# Side-chain replacements in a nanobody against TFB5

The target is general transcription and DNA repair factor IIH subunit TFB5 from Microstromatales incertae sedis.

Target sequence: MRAIRSTLLTCDAALKQLLLSLEESRPNNARFVIEDLDETHLLVDSSMVDEIRSLLQEELDKNSWSLQEGA

Starting nanobody, numbered sequentially along the chain: EVQLLESGGGLVQPGGSLRLSCAASGRTSGILRMAWFRQAPGKERELVSEIGGKGRTKYADSVKGRFTISRDNSKNTLYLQMNSLKPEDTAVYYCNALSFSDGTLRNYWGQGTLVTVSS

All structures and outcomes here are computed; none is measured.

## CDR3 and CDR2 contacts

Leu98→Ile is evaluated for its effect on binding, and the prediction is favorable. In the binder's CDR3, Leu98 rests against target Leu15, Leu60 and Trp65, whereas isoleucine keeps only the leucines. Its branched shape may fit them better, although the contacts alone do not explain the gain. This candidate becomes the parent.

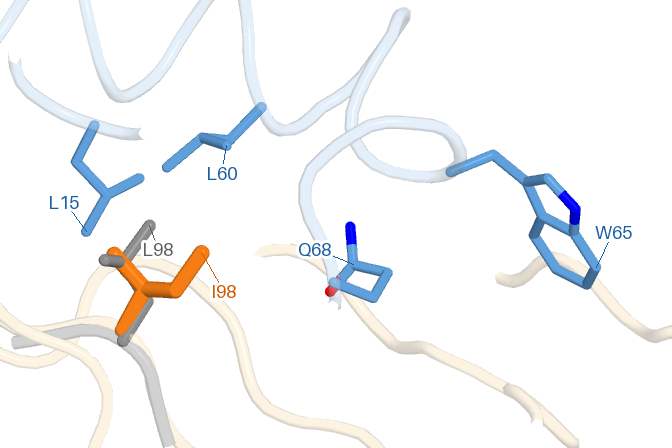
Leu98→Ile near target Leu15, Leu60 and Trp65, with the old side chain gray, the new one orange and target residues blue. In every panel, a dashed line is a polar contact in that particular model; only those that persist from model to model count as bonds in the text.

Relative to the parent, Arg56→Ser is predicted to leave complex formation about the same. The CDR2 arginine only grazes target Asp61, while serine hydrogen-bonds to that residue's backbone. The added bond brings no evident benefit, and the parent stays.

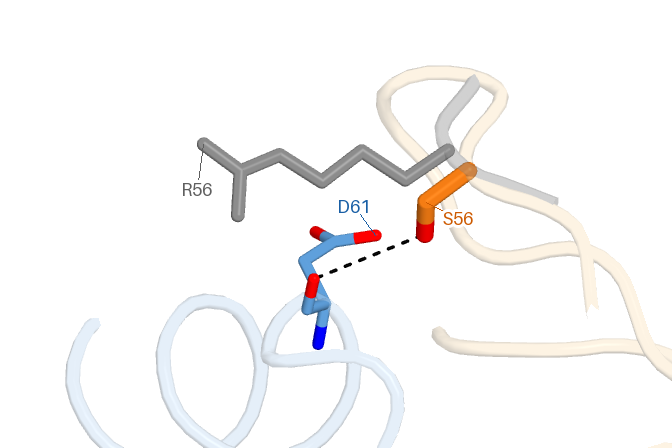
Arg56→Ser beside target Asp61.

For Phe100→Tyr + Gly103→Glu + Leu105→Phe, the prediction is much weaker binding. In the parent, Phe100 lies against target Leu9, Val49, Ile52, Arg53 and Leu56. Binder Gly103 and Leu105 pair with the target backbone, and Leu105 also meets target Cys11, Leu15, Leu19 and Leu56. The candidate cannot be placed reliably. Added bulk or polarity may disturb this largely nonpolar patch, but no single replacement can be blamed.

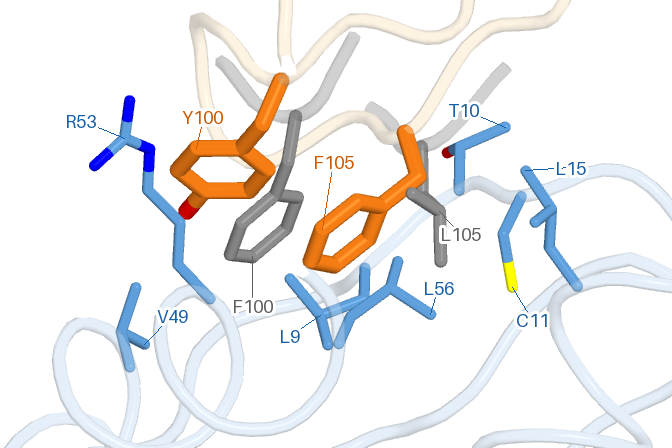
Leu105→Phe and Phe100→Tyr among target Leu9, Cys11, Leu15, Val49, Arg53 and Leu56.

## CDR1 and CDR2 along the target helix and loop

Leu32→Tyr + Arg33→Gly + Gly103→His receives an unfavorable binding prediction. Tyrosine keeps leucine's contacts with target Leu56 and Leu60, but a hydrogen bond to the Arg53 backbone replaces the one to Gln57. Binder position 33 remains peripheral, and His103 adds packing with target Thr7 and Leu9. The nanobody shifts, bringing its Leu47 to target Ser66 and taking its Phe100 off target Val49, which may outweigh the additions.

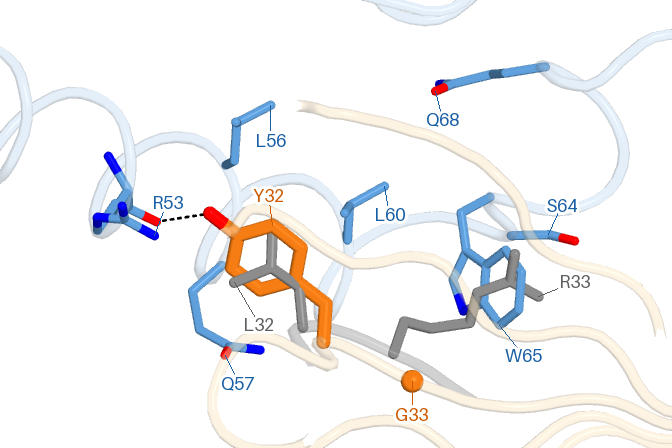
Leu32→Tyr and Arg33→Gly with target Arg53, Leu56, Gln57, Leu60 and Trp65.

Compared with the parent, Glu50→Lys + Arg56→Ser is predicted to favor complex formation. Binder Glu50 touches and hydrogen-bonds to target Ser64. Lysine instead bonds to the backbones of target Lys62 and Ser64, lies against Trp65 and forms a salt bridge with Glu69. Binder Arg33 also gains a bridge to Glu69, and Ser56 again bonds to target Asp61. Since serine alone is neutral, the charge reversal probably drives the gain by complementing the target's glutamate. Both replacements carry forward.

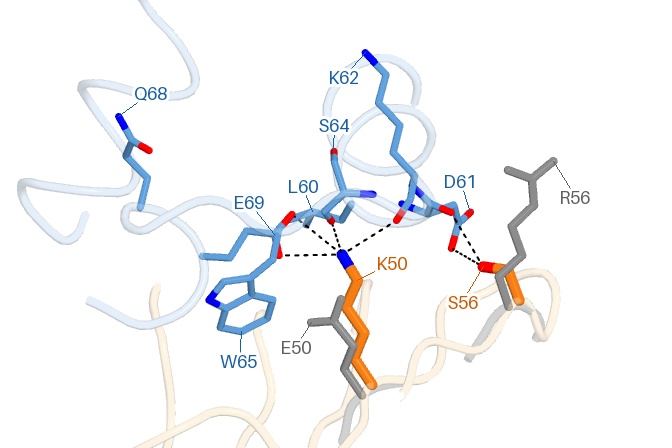
Glu50→Lys and Arg56→Ser with target Asp61, Lys62, Ser64, Trp65 and Glu69.

With Leu32→Ala + Arg33→Leu, predicted binding falls sharply. The parent's Leu32 sits against target Arg53, Leu56, Gln57 and Leu60, while its Arg33 pairs with target Glu69. No dependable complex emerges, plausibly because alanine covers less of the helix and leucine cannot form the salt bridge.

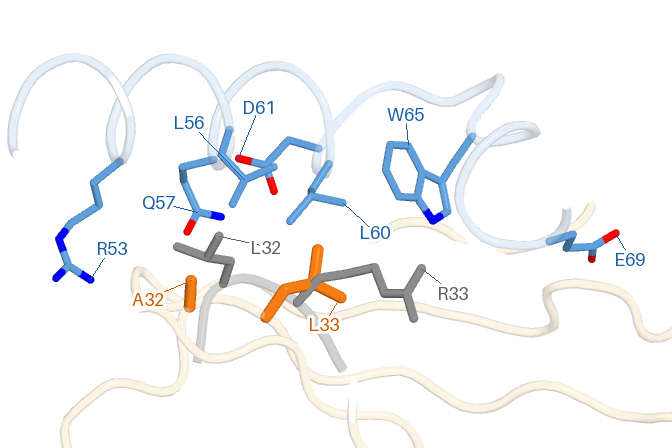
Leu32→Ala and Arg33→Leu with target Arg53, Leu56, Gln57, Leu60 and Glu69.

Leu32→Asn is assessed alone, and the binding prediction is strongly unfavorable. The binder's placement again becomes uncertain. Asparagine is near leucine in size but polar, suggesting that target Leu56 and Leu60 need a hydrophobic partner here.

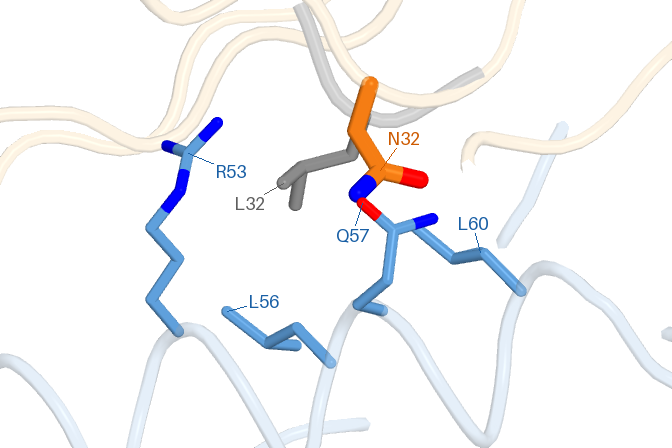
Leu32→Asn, overlaid on the parent's pose, with target Arg53, Leu56, Gln57 and Leu60.

Against the parent, Leu32→Ala + Gly52→Pro + Ser56→Gly is expected to strongly disfavor complex formation. No reliable arrangement is found. Alanine shortens the side chain facing the target helix, glycine removes the hydroxyl that bonds to target Asp61, and proline may constrain CDR2 where Gly52 skims that same aspartate. Their effects cannot be separated.

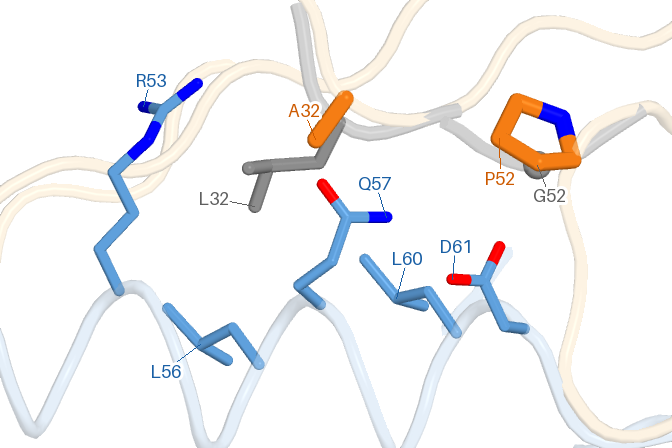
Leu32→Ala and Gly52→Pro, overlaid on the parent's pose, with target Leu56, Gln57, Leu60 and Asp61.

## The CDR3 strand pairing and surrounding loops

For Gly30→Trp + Asn107→Leu, the computed result is much weaker binding. Trp30 lies against target Arg53, which glycine hardly reaches. Leu107 keeps the backbone hydrogen bond to target Asp12 and adds contact with Leu15. Binder Arg106 loses its packing against Asp12, but the contacts do not readily explain so large a decline.

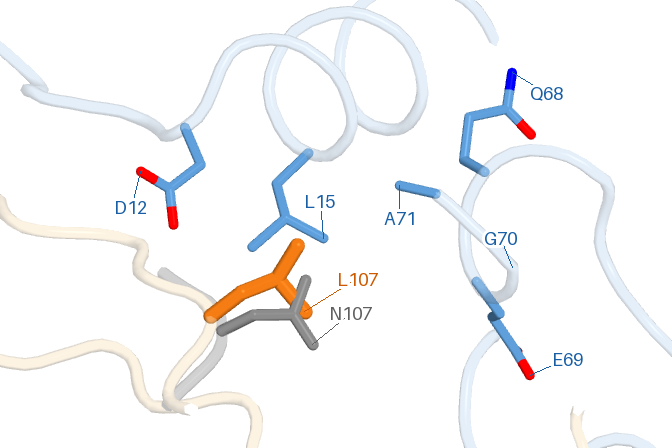
Asn107→Leu with target Asp12, Leu15, Glu69 and Gly70.

Leu105→Ser draws a strongly unfavorable binding prediction. Serine retains the backbone pairing with target Thr10 and Asp12 but gives up the packing against Cys11, Leu15, Leu19 and Leu56. Elsewhere, binder Asn107 and Trp109 reach target Glu69 and Gly70, while binder Gly53 and Ser56 lose their bonds to target Asp61. Backbone pairing appears insufficient without a hydrophobic side chain filling this patch.

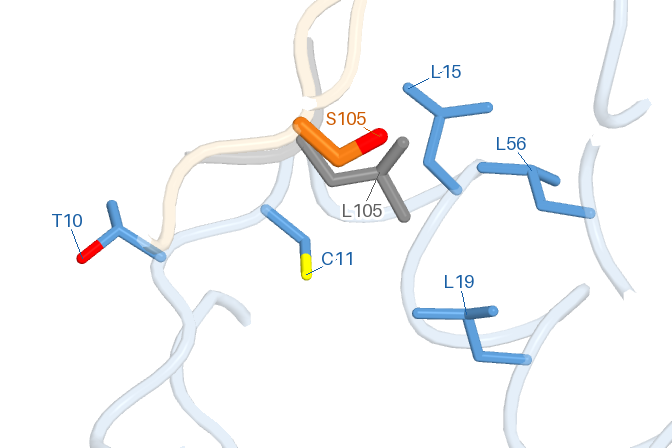
Leu105→Ser with target Thr10, Cys11, Leu15, Leu19 and Leu56.

Relative to the parent, Arg33→Lys + Gly53→Arg + Leu105→Ile is predicted to greatly impair complex formation. Lys33 preserves the bridge to target Glu69, and Ile105 touches the same residues as leucine. Arg53 of the binder, however, trades glycine's backbone bond to target Asp61 for contact with Gln57. Packing also lapses between binder Phe100 and target Leu56, and between binder Arg106 and target Asp12. These scattered losses may add up.

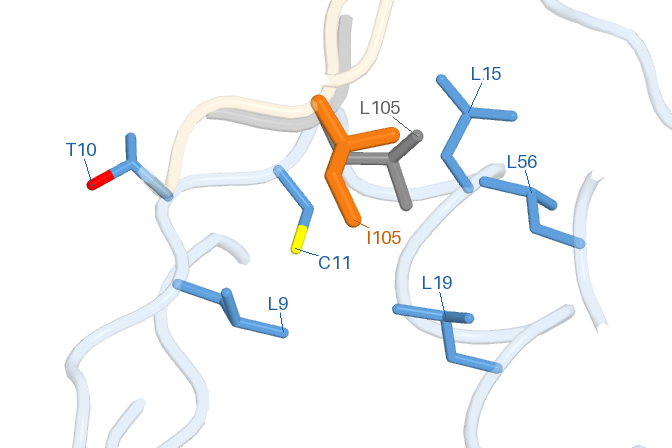
Leu105→Ile with target Cys11, Leu15, Leu19 and Leu56.

With Gly103→Asp, predicted binding is essentially unchanged. Aspartate keeps the backbone pairing with target Thr10 and adds contact with Thr7. The position seems to accommodate a side chain without needing one, and the parent is retained.

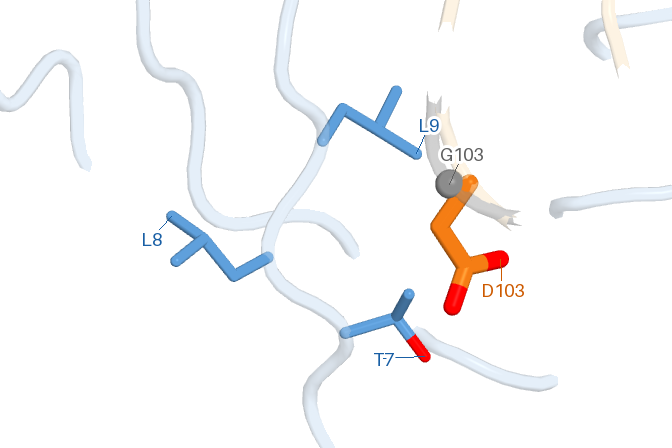
Gly103→Asp beside target Thr7, Leu8 and Leu9.

Gly55→Phe + Gly103→Asp + Asn107→Ala is evaluated for binding, and the prediction is neutral. Binder position 55 has no lasting target contact in either form, and Asp103 behaves as before. Ala107 still bonds to target Asp12 through its backbone, which may explain why the asparagine side chain is dispensable here. The parent stays.

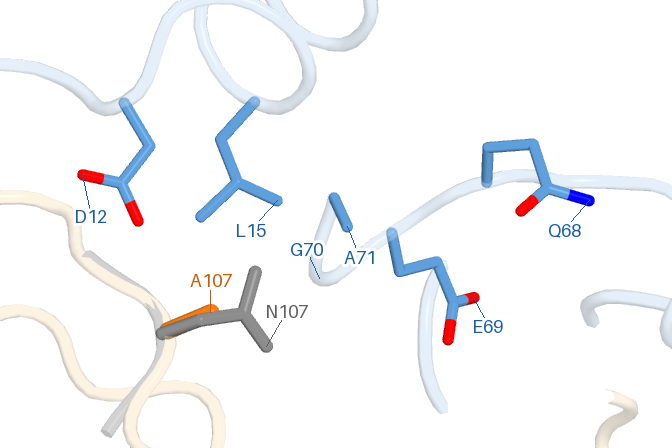
Asn107→Ala with target Asp12, Leu15, Glu69 and Gly70.

Compared with the parent, Ser29→Lys + Ile31→Arg + Phe100→Leu is modelled as strongly disfavoring complex formation. In the parent, Ser29 and Phe100 make backbone hydrogen bonds to target Arg53, and Ile31 brushes it. The candidate has no trustworthy placement. The new positive charges could repel that arginine, and leucine could underfill the phenylalanine's site around target Leu9, Val49 and Ile52.

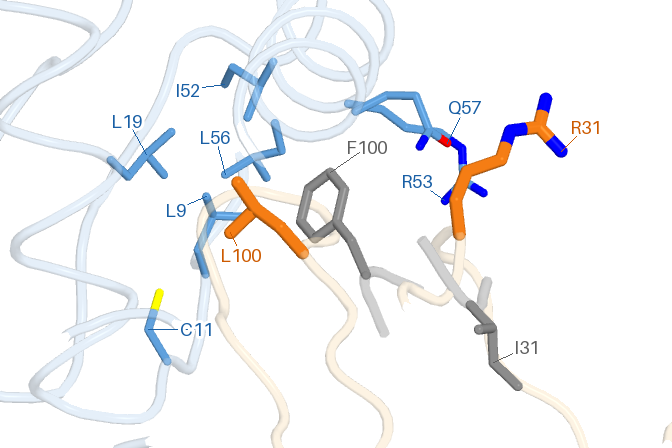
Phe100→Leu and Ile31→Arg, overlaid on the parent's pose, with target Leu9, Ile52, Arg53 and Leu56.

For Ser101→Leu, the prediction is little or no change in binding. Neither residue engages the target consistently, which fits the neutral result, and the parent is kept.

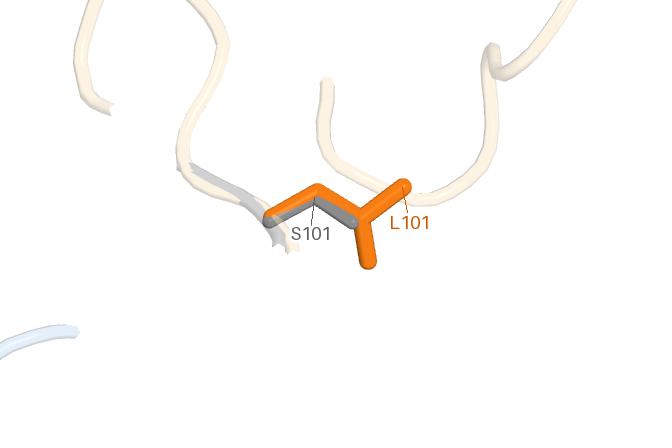
Ser101→Leu, with no target residue near enough to be drawn.

Tyr59→Ser + Ser101→Leu + Gly103→Asp receives a favorable binding prediction. Ser59 lightly touches target Trp65, whereas tyrosine has no stable contact. Leu101 remains disengaged, and Asp103 rests against target Thr7 and Leu9 while keeping its backbone pairing. Binder Leu47 gains contact with target Gly70, and the backbone of binder Lys54 bonds to target Asp61. Because the other two replacements are individually neutral, Ser59 may help CDR2 settle, but a combined effect is also possible. All three are kept.

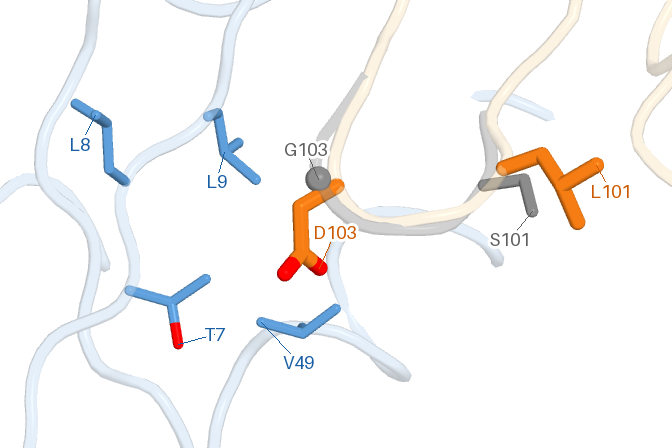
Gly103→Asp and Ser101→Leu with target Thr7, Leu8, Leu9 and Val49.

## The whole interface

The best design carries Glu50→Lys + Arg56→Ser + Tyr59→Ser + Leu98→Ile + Ser101→Leu + Gly103→Asp. Its predicted binding is far better than that of the starting nanobody, and its interface is modelled with confidence.

Final sequence: EVQLLESGGGLVQPGGSLRLSCAASGRTSGILRMAWFRQAPGKERELVSKIGGKGSTKSADSVKGRFTISRDNSKNTLYLQMNSLKPEDTAVYYCNAISFLDDTLRNYWGQGTLVTVSS

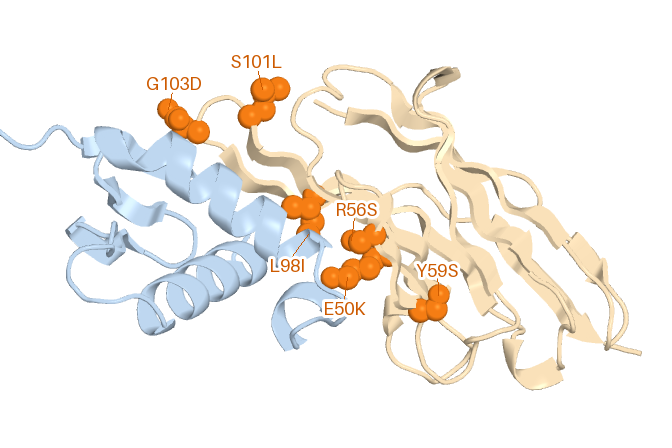
The final complex, with the target pale blue, the binder pale orange and side chains that differ from the start as orange spheres.

The predictions favor a hydrophobic center built from binder Leu32, Ile98, Phe100 and Leu105, covering target Leu9, Leu15, Val49, Leu56 and Leu60. Beside it, binder positions 103, 105 and 107 supply backbone hydrogen bonds to target Thr10 and Asp12. Position 103 accepts glycine or aspartate, and position 107 asparagine or alanine.

Around this center, they favor positive binder side chains facing target acids: Lys50 and Arg33 toward Glu69, and Arg106 toward Asp12. The preferred CDR2 has serines at 56 and 59 and stays hydrogen-bonded to target Asp61.

The clearest things to avoid are small polar residues at binder positions 32 and 105. Combinations that replace Phe100 or Arg33, or put bulky residues at Gly30 or Gly53, also fare poorly in the predictions, although the individual causes remain unresolved.